The target is the flagellar protein FlhE from Alcaligenaceae, possibly a single domain of it.

Target sequence: MAAHAGDTAWTQEKISAAINHAGRPVMVRYAPIASRPGGDPKPGTAITAVYATREFHGGVLVHSKLCWNGTQRCVPIVAAGVRSKDFNGLDPSRPFYLVHTVQGRGPLAQPLFIKGSVTVWYR

Starting nanobody, numbered sequentially along the chain: QVQLQESGGGLVQPGGSLRLSCAASGSTSGIQAMGWYRQDPGKGRELVALIPTGGRAFYAGSVKGRFTISRDNAKNTVYLEMSSLKPEDTAVYYCNAEALISDTDIEEFWGQGTQVTVSS

Every structure and binding outcome here comes from computation, with no experimental measurement behind it.

What is the expected binding outcome of I106T, in CDR3, where the binder's isoleucine packs against the target's K14 and hydrogen-bonds to it through its own backbone?

Probably much improved binding, so I106T is carried forward. T106 only grazes K14, while the binder's D105 now rests against the target's R29, and E98 and W110 lose some packing. A smaller, polar side chain may let the loop settle differently, though the contacts do not explain so large a gain.

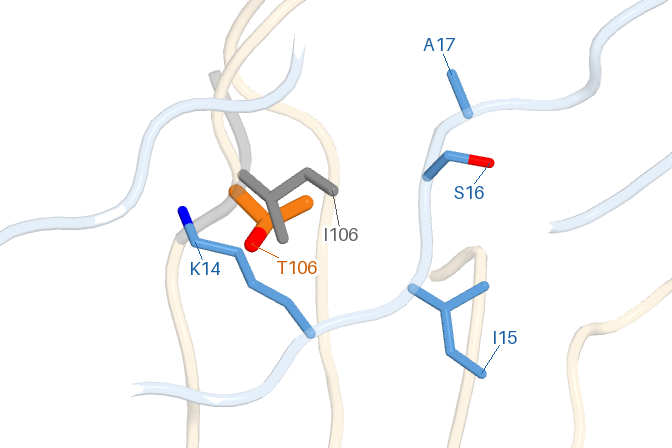
I106T beside target K14, I15, S16 and A17, with the old side chain gray, the new one orange and target residues blue. Throughout, dashed lines are the polar contacts of just the one model drawn; the text follows the consensus of the predictions, so the two can differ.

Compare G55Y with the running best, whose CDR2 glycine just brushes the target's F113: which is predicted to bind more tightly?

The running best, by a wide margin. The variant has no reliable pose, so there are no new contacts to read. The loop may need glycine's small size or backbone freedom here.

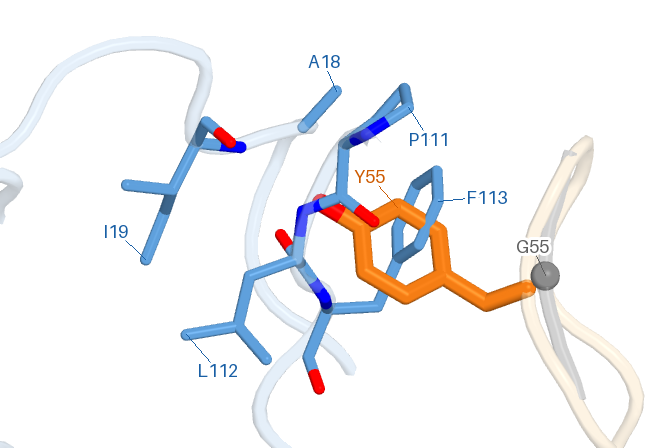
G55Y, overlaid on the earlier pose, near target I19, P111, L112 and F113.

What does F58V do to predicted affinity, given that this CDR2 phenylalanine lies against the target's I15, E55, F56, H57 and K115?

It lowers it sharply, and no dependable pose emerges. Valine is also hydrophobic, but is probably too short to span the surface that the ring covers.

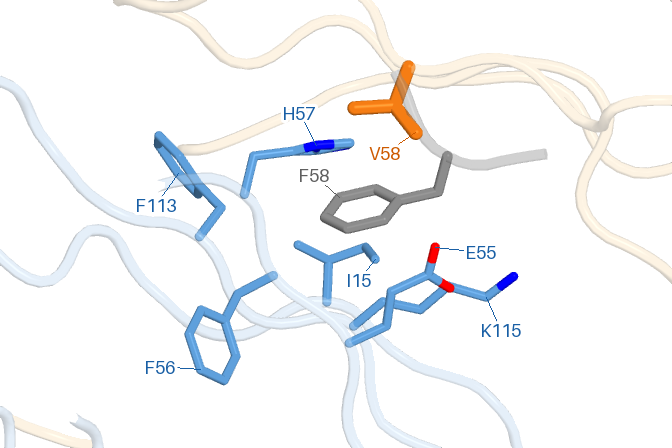
F58V among target I15, E55, F56, H57, F113 and K115.

What's the likely effect of F58Y, which adds a hydroxyl to that same closely surrounded ring?

Likely a large loss in binding, again without a trustworthy pose. Burying a hydroxyl can carry a cost, as it must shed its water, so being aromatic may not be enough for this site.

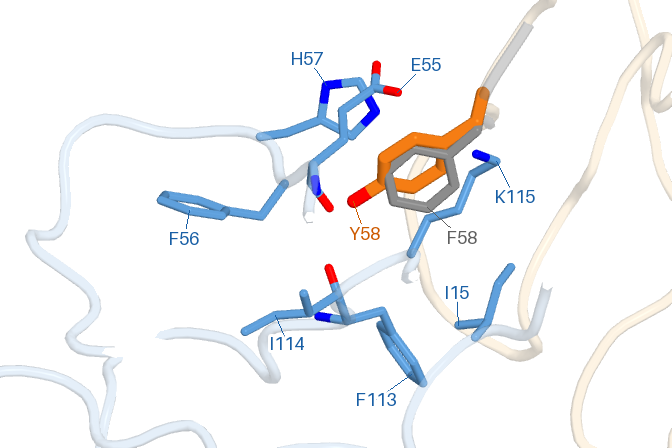
F58Y, overlaid on the earlier pose, among target I15, E55, F56, H57, F113 and K115.

What binding outcome is expected from E98L, where the CDR3 glutamate packs on the target's K14 and hydrogen-bonds to the backbone of I15?

Probably diminished binding. The pose shifts, and L98 lands on the target's F113. New packing appears elsewhere, but the binder's Q32 loses its bond to I15, and its T104 lets go of the target's M27 and R29. Leucine's side chain cannot hydrogen-bond, which suggests that a polar tip at 98 helps hold the binder in register.

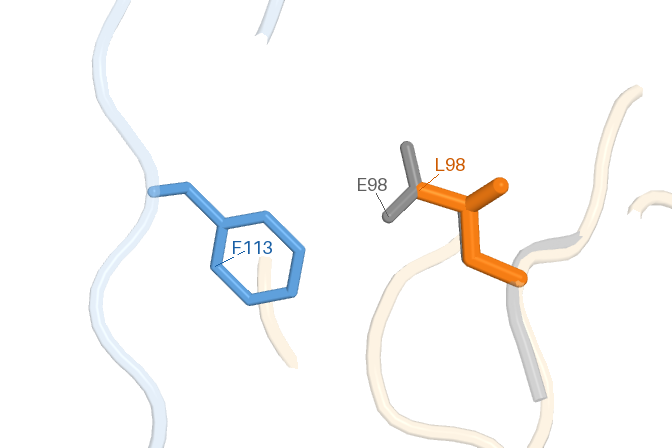
E98L beside target F113, with the old binder overlaid on the new pose.

In the running best, R56 in CDR2 leans on the target's H57, and E98 holds the target's K14 and I15. Which is predicted to bind more tightly, that design or R56I/E98Q?

The R56I/E98Q variant, which becomes the running best. I56 still packs on H57, and Q98 keeps both the K14 packing and the bond to the I15 backbone. Isoleucine offers a compact nonpolar surface, and glutamine preserves a polar tip without the charge. Either could help, but the contacts are unchanged and neither edit is tested alone.

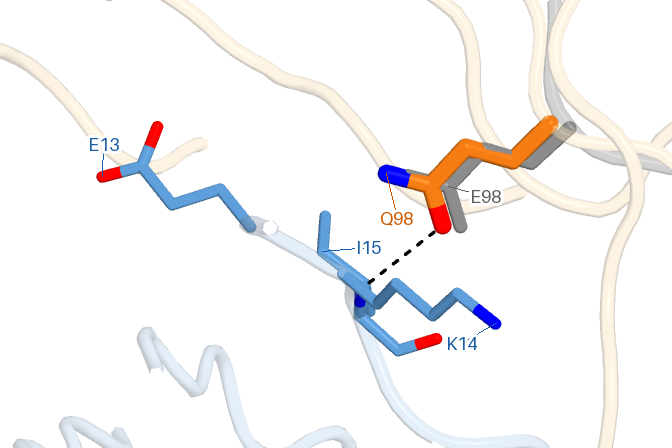
E98Q beside target E13, K14 and I15.

How does modelled affinity respond to D103R, at a CDR3 position that only skims the target's A17 and M27?

It holds steady, and the edit is not kept. R103 skims the same residues, probably too far out for the reversed charge to matter.

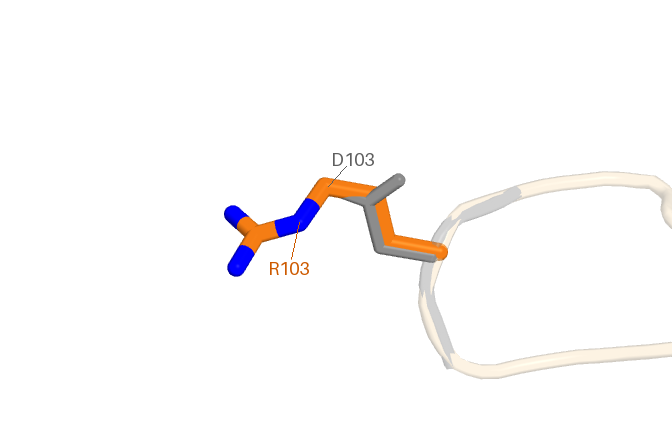
D103R, with no target residue close enough to be drawn.

What's the likely effect of P52R, where the CDR2 proline sits against the target's I15 and F113?

Likely a large loss in binding. R52 touches the same pair, but the pose moves. The binder's I56 picks up the target's F113 and its T106 engages K14, while its F58 loses the target's F56. A long, charged side chain seems a poor substitute for a compact, rigid ring on this hydrophobic patch.

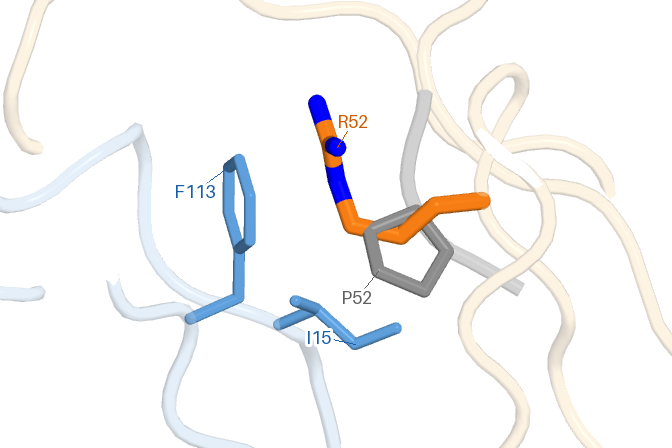
P52R against target I15 and F113.

What is the expected outcome of Q32R/F58Y, where Q32 in CDR1 hydrogen-bonds to the backbone of the target's I15, and F58 covers the patch from I15 to K115?

Probably diminished binding. R32 gives up that bond and rests on the target's S16 and A17. Y58 keeps the ring's packing and adds hydrogen bonds to the backbones of the target's E55 and F113. Tyrosine can therefore fit in this background, yet neither design carrying it comes out ahead. The share of the loss due to R32 is unknown.

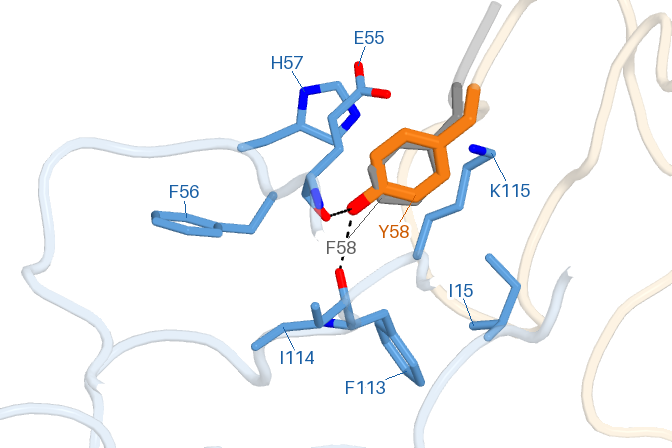
F58Y among target I15, E55, F56, H57, F113 and K115.

Set L100K against the running best, whose CDR3 leucine barely reaches the target's A17: which looks the tighter binder in the model?

Neither; they look equivalent, and leucine stays. K100 makes only glancing contact with the target's N20, suggesting that this position contributes little.

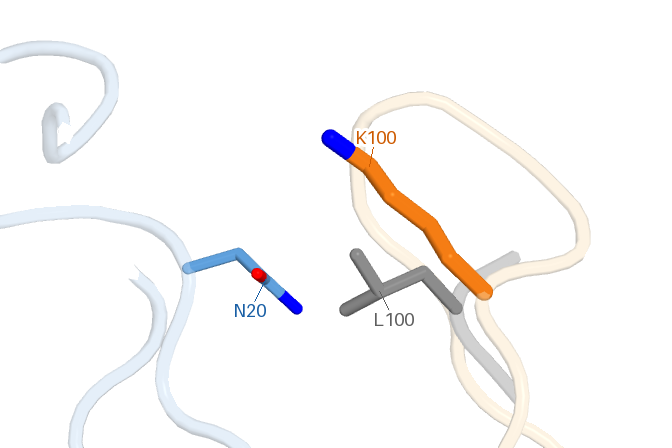
L100K near target N20, with the old binder overlaid on the new pose.

What does G55L/A57N do to computed affinity, when in CDR2 G55 brushes the target's F113 and the backbone of A57 hydrogen-bonds to the target's H57?

It lowers it steeply, leaving no credible pose. This echoes G55Y and fits a need for glycine at 55, although the asparagine could also be responsible.

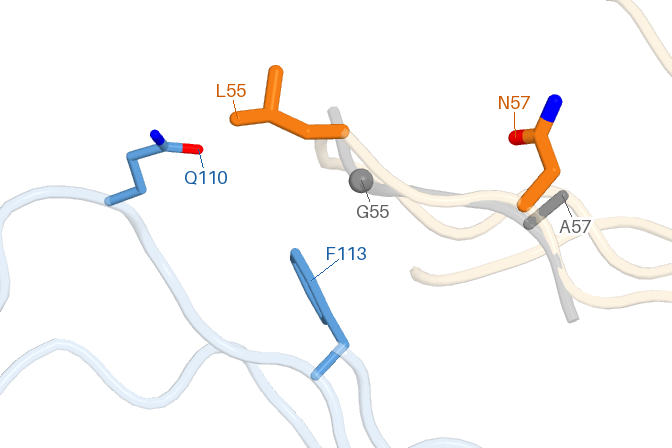
G55L/A57N near target Q110 and F113.

What effect is likely from G54W, at the neighbouring CDR2 glycine, which also only grazes the target's F113?

Likely a large loss in binding. W54 packs on the target's P111 and F113, and the binder's Q32 gains a bond to the backbone of the target's S16, so the contacts do not account for the drop. Replacing glycine may strain the loop.

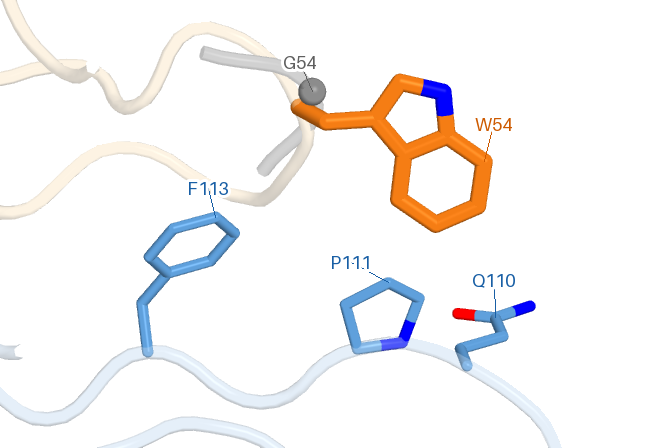
G54W beside target Q110, P111 and F113.

What is the expected binding outcome of T104G, where the CDR3 threonine packs on the target's M27 and forms a backbone-to-backbone hydrogen bond with R29?

Probably unchanged binding, so threonine stays. G104 loses both contacts and lies loosely near the target's N20 and H21, while the binder's framework K43 meets the target's S35. The lost contacts appear dispensable, or are offset elsewhere.

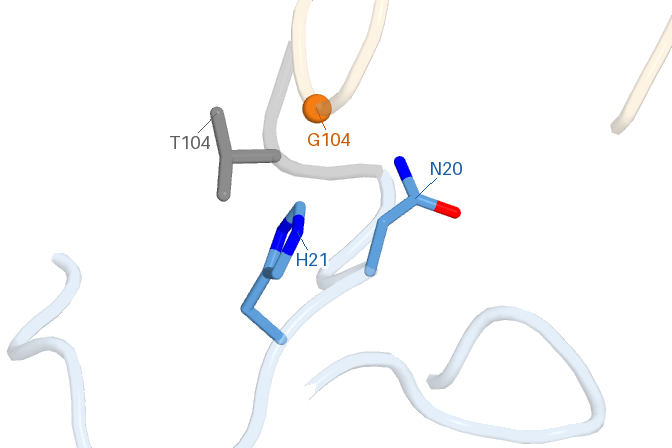
T104G near target N20 and H21, with the old binder overlaid on the new pose.

Compare T104V, which swaps the hydroxyl of that threonine on the target's M27 and R29 for a methyl, with the running best: which is predicted to bind more tightly?

They come out level, and the edit is dropped. V104 keeps the M27 packing and the backbone bond to R29. Together with the glycine result, this suggests that little depends on the side chain.

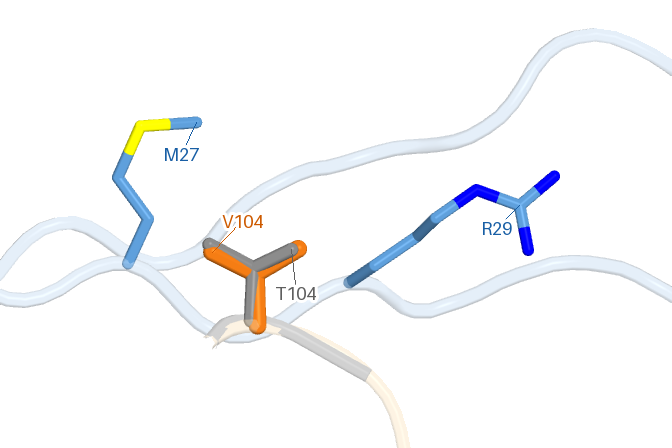
T104V beside target M27 and R29.

What does A57Y/Q98I do to predicted affinity, given that the binder's A57 bonds through its backbone to the target's H57, and its Q98 packs on K14 and bonds to the I15 backbone?

It lowers it greatly, with no convincing pose. Isoleucine, like leucine earlier, lacks a polar tip for the I15 bond, but tyrosine might also crowd CDR2, and the two effects cannot be separated.

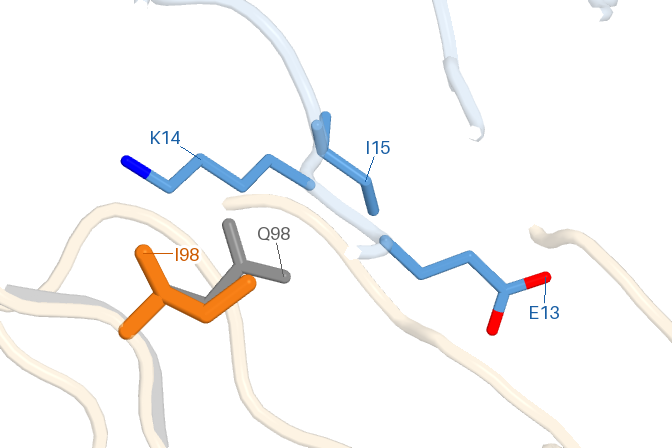
Q98I, overlaid on the earlier pose, beside target E13, K14 and I15.

What's the likely effect of D103I/T106D, in CDR3, where D103 skims the target's A17 and M27, and T106 grazes its K14?

Likely a large loss in binding. I103 stays peripheral, while D106 packs on K14 and forms a salt bridge with it. The binder's D105 already pairs with that lysine in the running best, so a second acid may compete with it. The contacts alone do not explain the loss, and I103 cannot be ruled out.

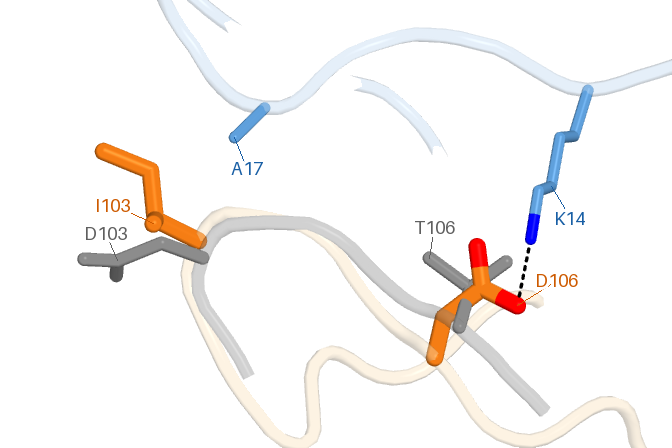
D103I/T106D near target K14 and A17.

The best design overall carries R56I/E98Q/I106T. It has a confidently modelled interface and is predicted to bind far better than the starting nanobody.

Final sequence: QVQLQESGGGLVQPGGSLRLSCAASGSTSGIQAMGWYRQDPGKGRELVALIPTGGIAFYAGSVKGRFTISRDNAKNTVYLEMSSLKPEDTAVYYCNAQALISDTDTEEFWGQGTQVTVSS

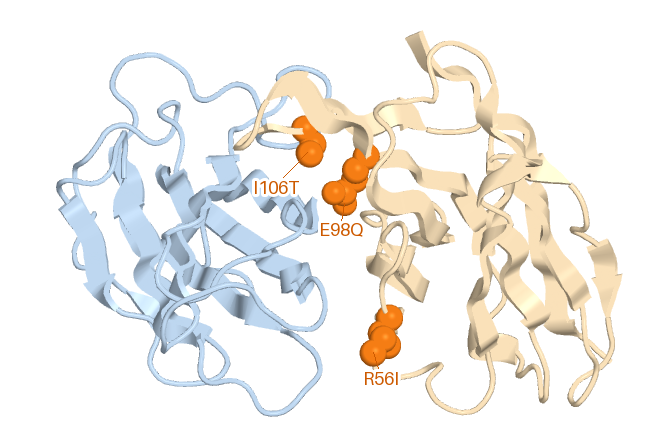
The whole final complex, with the target pale blue, the binder pale orange and the side chains that differ from the start as orange spheres.

The predictions favor a binder that covers the target's I15 and F113 with close-fitting nonpolar side chains. The binder's L50 and P52 serve this patch, while F58 stretches from I15 to the target's E55, F56, H57 and K115, where phenylalanine fares better than valine or tyrosine. The binder's I56 and the backbone of A57 hold the target's H57, and glycine is favored at binder positions 54 and 55.

Around that core, the models favor polar anchors. The binder's Q32 and Q98 hydrogen-bond to the target's I15 backbone, and Y37 to its E13. The binder's D105 forms salt bridges with the target's K14 and R29, and E108 with its R36. Small, neutral threonine is preferred at binder position 106, while 100, 103 and 104 each accept the single edits tried without a predicted gain.

The predictions argue against bulk at the CDR2 glycines, arginine at 52 and a purely hydrophobic side chain at 98. They also warn against trusting an added contact on its own, since designs that gain a salt bridge, hydrogen bonds or aromatic packing can still be predicted to bind less well.